# Shaping a minibinder against ribosome-binding factor A

A tyrosine on a helix of ribosome-binding factor A from Ezakiella lay at the heart of the site studied here, between a run of aliphatic side chains and a leucine-bearing loop. A 94-residue helical minibinder was modelled across this surface. All structures and binding effects described here were computed, and only experiments could confirm them.

Target sequence: MDRRRQERINAEIKKVIAGALRDMKDPNVSSLTSVTEVSITNDLSFCDVKFSILGNNKEKNKIIETLKNAEGYFKTKIAKSISIRQVPELRIMLDDSIEYADHINSILKTLNIKHNDDNPLDEIEDYSNGEKYQNDDDFGRE

Starting binder sequence: SPLLILKIIFKEVLKIAKKLGLSKKIVKMIKNTMKEIIKLAKKGKSEDDVGEYLASSFVKVAKEAKDDKEHTNVFYVGRLMQAGIEFYFKLKNQ

Each candidate was made by substituting residues in the parent, the best binder up to that point, and was compared with it.

## The rim and centre of the site

The first candidate changed alanine 55 to isoleucine and aspartate 68 to proline. In helix 3, Ala55 had grazed target Leu32, while Asp68 in helix 4 had formed a salt bridge with target Arg22. The binder with both substitutions was predicted to match the parent, which was kept. Ile55 reached target Leu32, Gly55 and Glu59, but Pro68 made no lasting contact, so added packing may have offset the lost bridge.

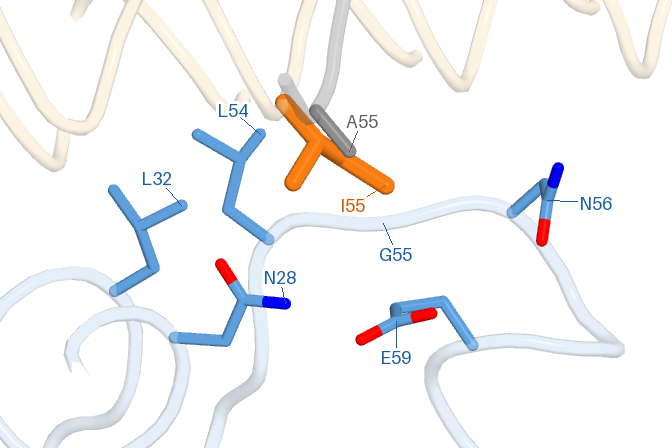
Alanine 55 to isoleucine near target Leu32, Gly55 and Glu59, with the old side chain gray, the new one orange and target residues blue. Only one of the repeated predictions is pictured each time, with dashes for its possible hydrogen bonds; the text counts only contacts that most of the models share.

Histidine 71 to arginine was next combined with alanine 83 to glycine, both in helix 4. His71 had rested against target Arg22 and Ser31 and hydrogen-bonded to the backbone of Ser30 and Ser31, and Ala83 had touched target Tyr100. With these introduced, predicted binding weakened. Arg71 lost the hydrogen bonds and brought positive charge close to target Arg22, while Gly83 gave up the tyrosine contact. Either could have been responsible.

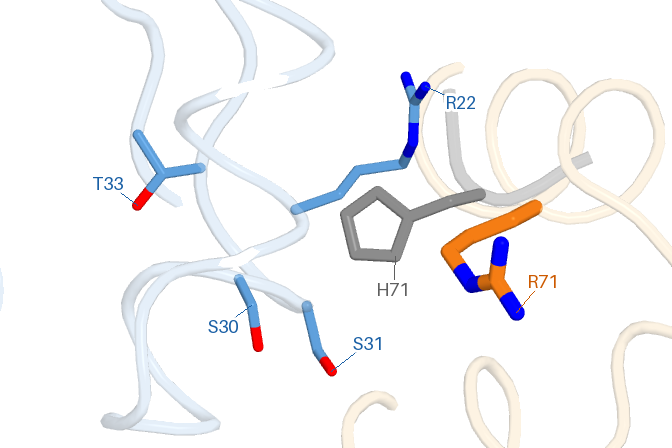
Histidine 71 to arginine beside target Arg22, Ser30 and Ser31.

Another candidate changed lysine 31 to tyrosine and arginine 79 to leucine. Lys31 in helix 2 had touched Phe139 in the target's tail. Arg79 in helix 4 had lain against target Leu54 and Tyr100, near Lys60, and hydrogen-bonded to Ser52. The pair yielded a looser binder in the prediction. The binder moved, Tyr31 met target Ile124 and Glu125, and the binder's His71 lost its backbone hydrogen bonds. Leu79 kept the nonpolar contacts but could not hydrogen-bond, a plausible part of the cost.

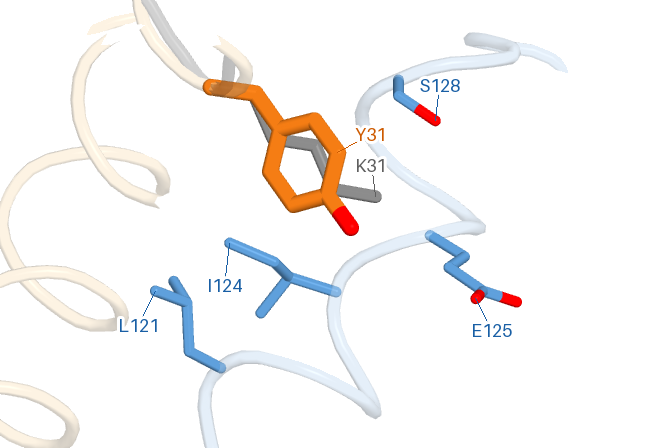
Lysine 31 to tyrosine near target Ile124 and Glu125, with the old binder laid onto the new pose.

Arginine 79 to glutamate was then tried with glutamate 12 to asparagine, in helix 1, where Glu12 had touched target Ile107. This candidate was predicted to underperform the parent. Both new residues kept their predecessors' contacts, including the hydrogen bond to target Ser52, and the like-charge pairing with target Lys60 was gone. These contacts did not explain the decline, although the binder shifted and its His71 again lost its backbone bonds.

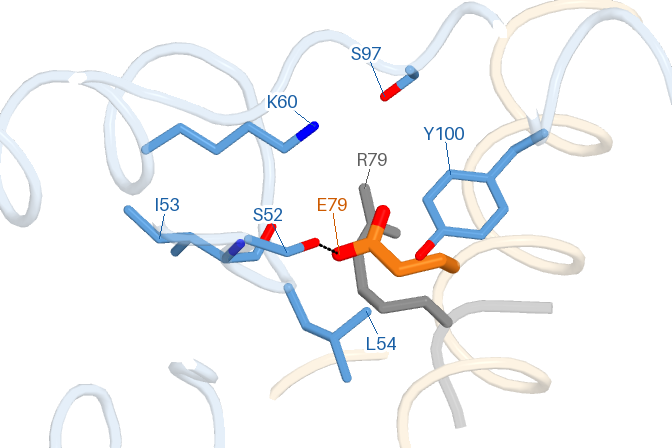
Arginine 79 to glutamate among target Ser52, Leu54, Lys60 and Tyr100.

## The Tyr100 helix and the target's tail

Isoleucine 16 to valine shortened a helix 1 side chain that had leaned on target His103. Predicted binding stayed about the same, and the parent was retained. Val16 only brushed the histidine, suggesting that close packing there contributed little.

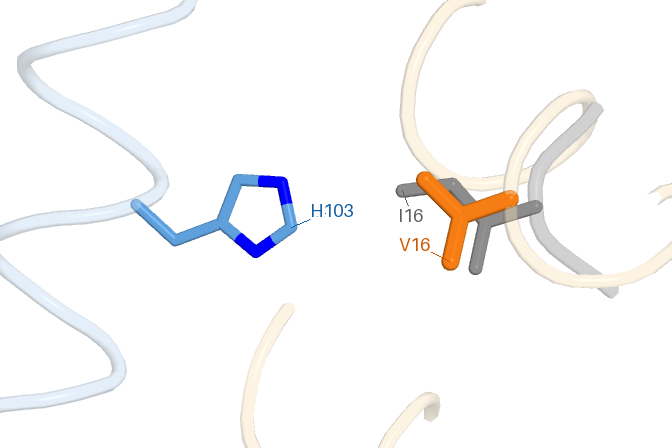
Isoleucine 16 to valine beside target His103.

Arginine 79 to leucine returned, now with phenylalanine 10 to tyrosine. Phe10 in helix 1 had rested on target Phe139, and Arg79 still held its bond to target Ser52. The combination yielded a looser modelled binder. Tyr10 scarcely reached Phe139, and Leu79 again kept only nonpolar contacts. Two declines sharing Leu79 cast suspicion on it, though it was never tested alone.

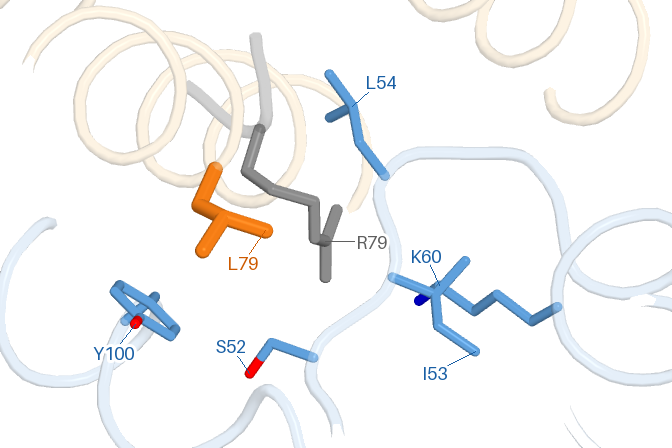
Arginine 79 to leucine among target Ser52, Leu54 and Tyr100.

Alanine 83 to valine enlarged a small side chain facing target Tyr100. The resulting binder was predicted to underperform the parent. Val83 touched target Tyr100, Ala101 and Ile104, but the binder was displaced, losing contacts made by its His71, Phe75 and Phe87. The branched side chain probably acted as a wedge, gaining local contact at the expense of the wider fit.

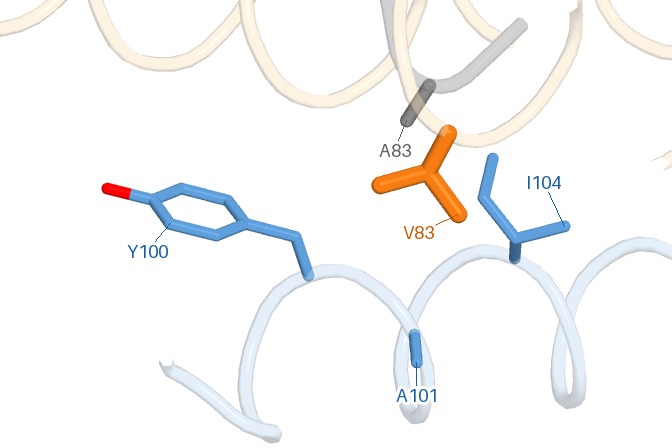
Alanine 83 to valine against target Tyr100, Ala101 and Ile104.

Lysine 11 to glutamate came with glutamate 12 to alanine. In helix 1, Lys11 had touched target Tyr127 and Phe139, and Glu12 target Ile107. With both introduced, computed binding was about unchanged, so the parent stood. Glu11 met target Leu121 instead, and Ala12 still reached Ile107. Neither original charge appeared essential.

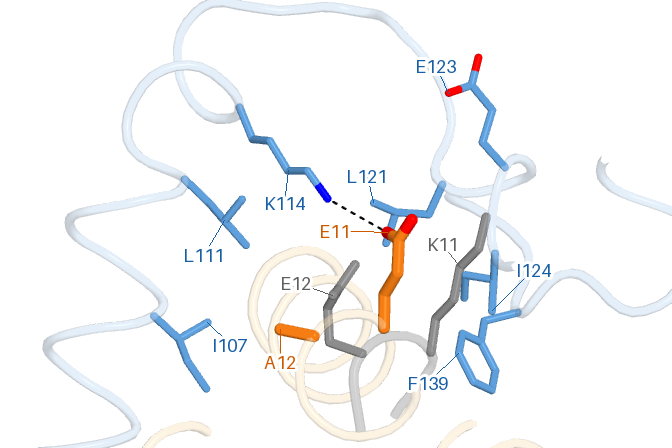
Lysine 11 to glutamate and glutamate 12 to alanine near target Ile107, Leu121 and Phe139.

Tyrosine 76 to glycine removed a helix 4 ring that had lain against target Tyr100 and His103 and hydrogen-bonded to the latter. This substitution yielded a tighter predicted binder, which became the parent. Gly76 made only a glancing contact with Tyr100, so the contacts offered no clear explanation. The ring may have crowded the target helix.

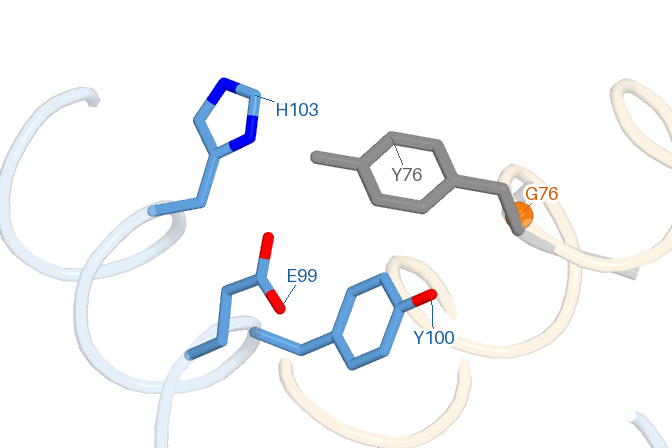
Tyrosine 76 to glycine facing target Tyr100 and His103.

## Helix 4 and the target's Leu54 loop

Glutamine 82 to leucine replaced a helix 4 residue that had touched target Leu54 and Gly55 and hydrogen-bonded to the Gly55 backbone. The binder with this substitution was predicted to fall short of the parent. Leu82 retained only the Leu54 contact, suggesting that the loop's backbone needed a polar partner.

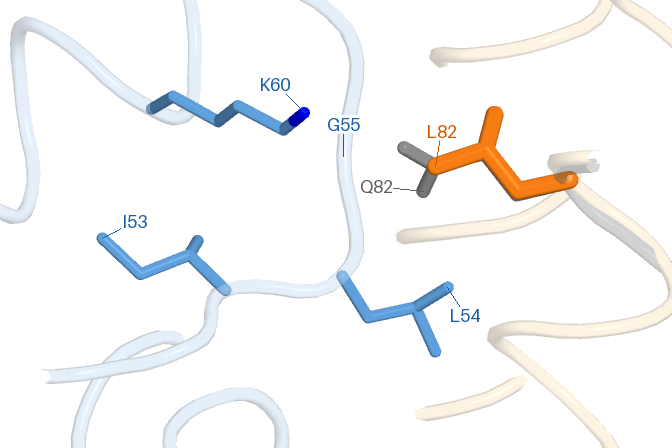
Glutamine 82 to leucine beside target Leu54 and Gly55.

Arginine 79 to lysine kept the charge of the residue that had bonded to target Ser52 and lain against Leu54 and Tyr100. Predicted binding improved, and the substitution was carried forward. Lys79 preserved both packing contacts and hydrogen-bonded to the backbone of target Ile53 instead, despite the nearby positive charge of target Lys60. Its slimmer tip probably suited this space better than a guanidinium group.

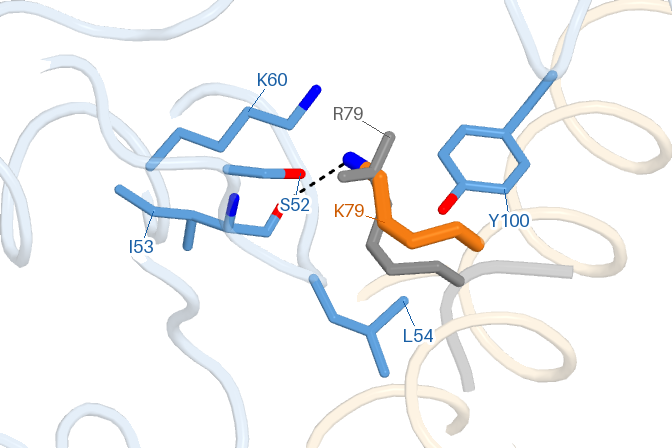
Arginine 79 to lysine among target Ser52, Ile53, Leu54, Lys60 and Tyr100.

Alanine 62 to glutamine was paired with glutamine 82 to glutamate. Ala62 in helix 3 had touched target Ser31, and Gln82 still bonded to the backbone of target Gly55. Together they yielded a tighter modelled binder, the next parent. Gln62 hydrogen-bonded to the Ser31 backbone, which the binder's His71 released. Glu82 kept the Gly55 bond that leucine had lost and added a salt bridge to target Lys60. Both were plausible gains, and their shares could not be separated.

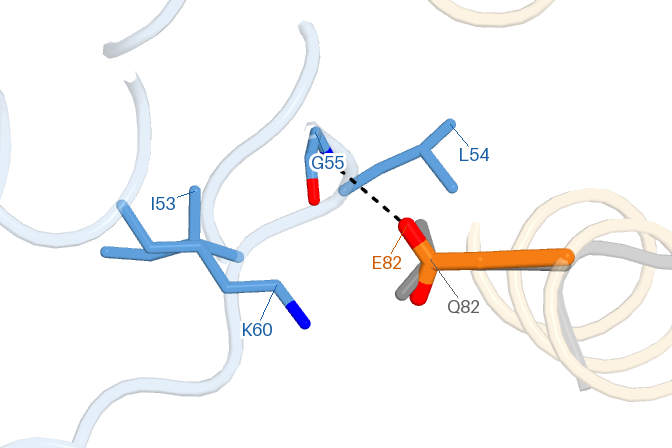
Glutamine 82 to glutamate beside target Leu54, Gly55 and Lys60.

Glycine 84 to alanine added a methyl group where helix 4 had just skimmed target Ile104. The candidate was predicted to match the parent and was not adopted. Ala84 came only into equally faint contact, so the methyl apparently found little to fill.

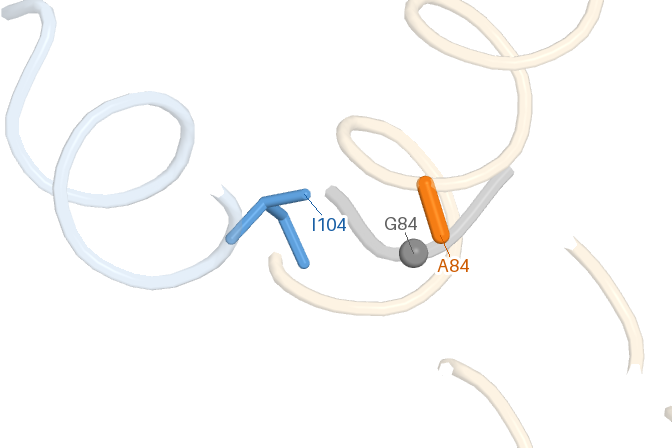
Glycine 84 to alanine near target Ile104.

Lysine 79 to serine shortened the side chain that had spanned target Leu54 and Tyr100 and bonded to the Ile53 backbone. With serine introduced, predicted binding weakened greatly. Ser79 touched only Tyr100, losing both the hydrogen bond and Leu54. Taken with the leucine, glutamate and arginine variants, this suggested that the position favored a long, slender side chain ending in a hydrogen-bond donor.

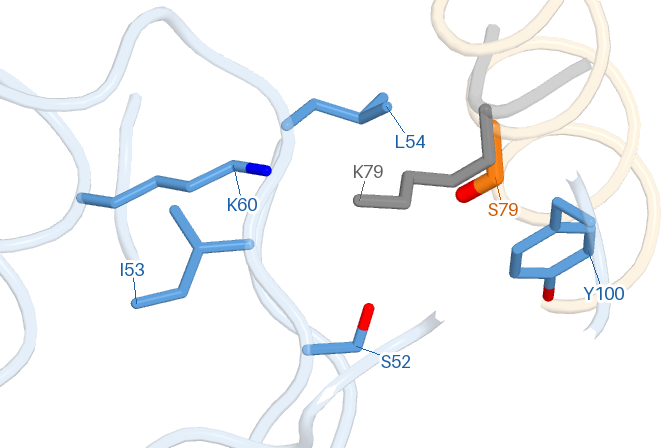
Lysine 79 to serine among target Ile53, Leu54 and Tyr100.

## The strands and outer edges of the site

Histidine 71 to lysine was combined with phenylalanine 75 to isoleucine. His71 had touched target Arg22 and Ser31 and hydrogen-bonded to Arg22 and the Ser30 backbone. Phe75, also in helix 4, had covered target Leu32, Thr33, Ser34, Ser52 and Ile53. The pair yielded a looser predicted binder, seated differently on the target. Lys71 bonded to the backbone of Ser30 and Thr33 but left Arg22, and Ile75 reached only Leu32 and Ser52. Losing the ring's broad coverage was a likely cost, though the lysine may have contributed.

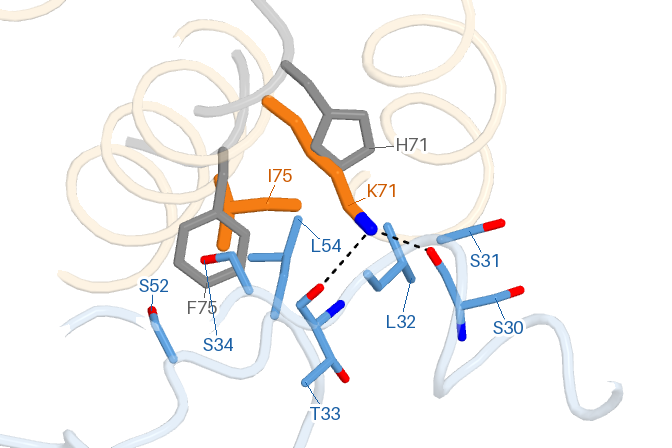
Phenylalanine 75 to isoleucine and histidine 71 to lysine near target Ser30, Leu32, Thr33 and Ser52.

Methionine 34 to tyrosine altered a helix 2 residue that had rested on target Phe139. This binder was predicted to equal the parent, which remained in place. Tyr34 kept the contact while the binder's Lys7 and Phe10 lost theirs with Phe139, so the ring seemed to bring no net benefit.

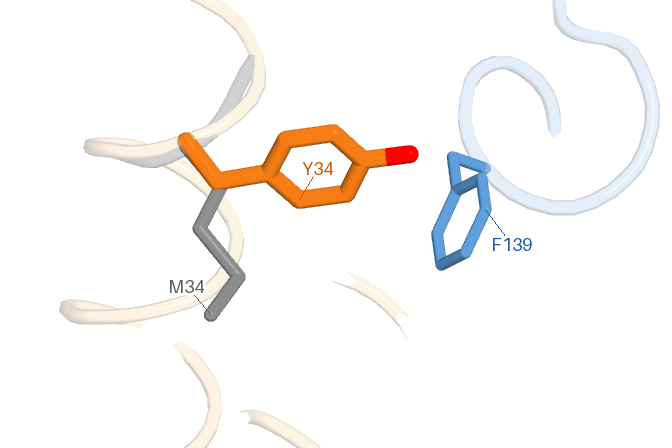
Methionine 34 to tyrosine beside target Phe139, with the old binder laid onto the new pose.

Methionine 34 to serine was then tried at the same Phe139 contact, with aspartate 48 to histidine in helix 3, where Asp48 had grazed target Asn56. Computed binding stayed about the same, and neither was kept. Ser34 had no persistent partner, while His48 hydrogen-bonded to Asn56. The effects may have cancelled, or both contacts may have mattered little.

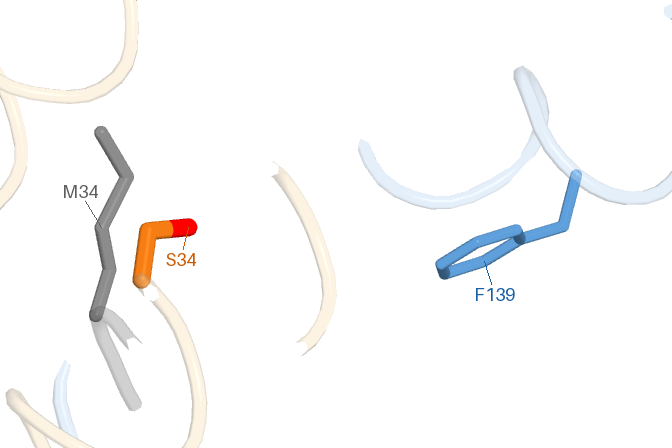
Methionine 34 to serine near target Phe139.

Valine 13 to isoleucine and glycine 51 to isoleucine enlarged residues in helices 1 and 3, neither of which had made lasting contact with the target. The pair yielded a tighter predicted binder and was retained. The binder resettled, with Ile13 just reaching target Ile104, Ile51 lying against target Gly55 and Asn56, and the backbone of its Asp48 hydrogen-bonding to Asn56. Covering the loop seemed the likelier source of the gain, but neither substitution was tested alone.

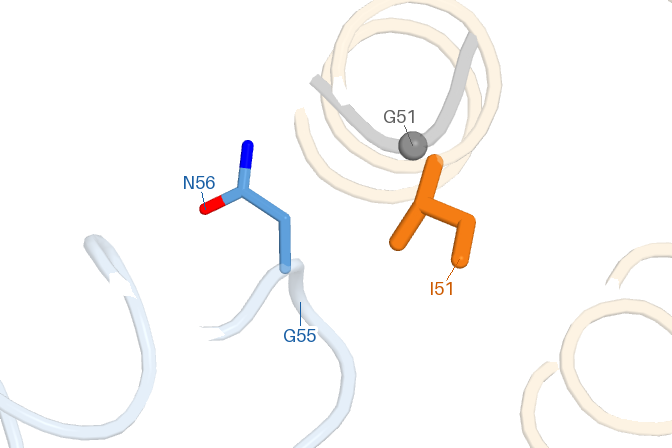
Glycine 51 to isoleucine against target Gly55 and Asn56.

## What the target favored

That candidate was the best overall, carrying Ile13, Ile51, Gln62, Gly76, Lys79 and Glu82. It was predicted to bind far better than the starting design, through a confidently modelled interface.

Final binder sequence: SPLLILKIIFKEILKIAKKLGLSKKIVKMIKNTMKEIIKLAKKGKSEDDVIEYLASSFVKVQKEAKDDKEHTNVFGVGKLMEAGIEFYFKLKNQ

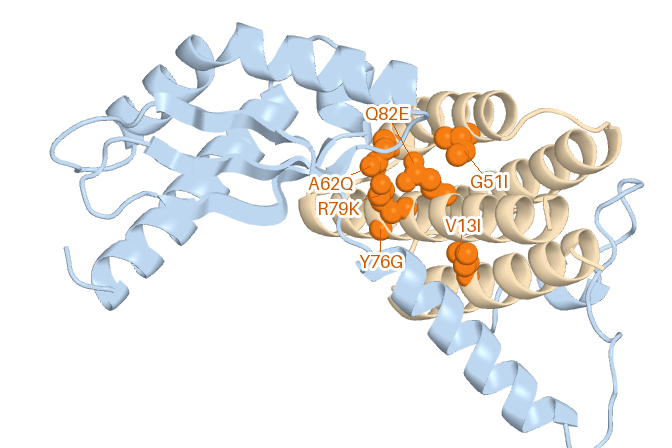
The final complex, with the target pale blue, the binder pale orange and side chains that differ from the start as orange spheres.

The predictions favored an interface centred on the binder's helix 4. The clearest preference was for lysine at 79, lying between target Leu54 and Tyr100 and reaching the Ile53 backbone. Position 82 favored a polar partner for the target's Gly55 backbone, with glutamate also pairing with its Lys60. Facing target Tyr100, glycine was preferred to tyrosine at 76, and alanine to valine at 83.

Evidence from paired substitutions supported keeping His71 near target Arg22 and Ser30, and Phe75 over the target's strands. It also supported Gln62 at target Ser31 and Ile51 against the target's loop. The binder's Ile9 and Phe87 covered target Ile104 and Leu108, though neither was varied, while positions 11, 16, 34 and 84 tolerated the changes tried.

The predictions argued against a short or purely nonpolar residue at 79, leucine at 82, added bulk at 83 and, less certainly, a long basic side chain at 71. They favored polar groups that reached the target's exposed backbone, and added bulk only where there was room for it.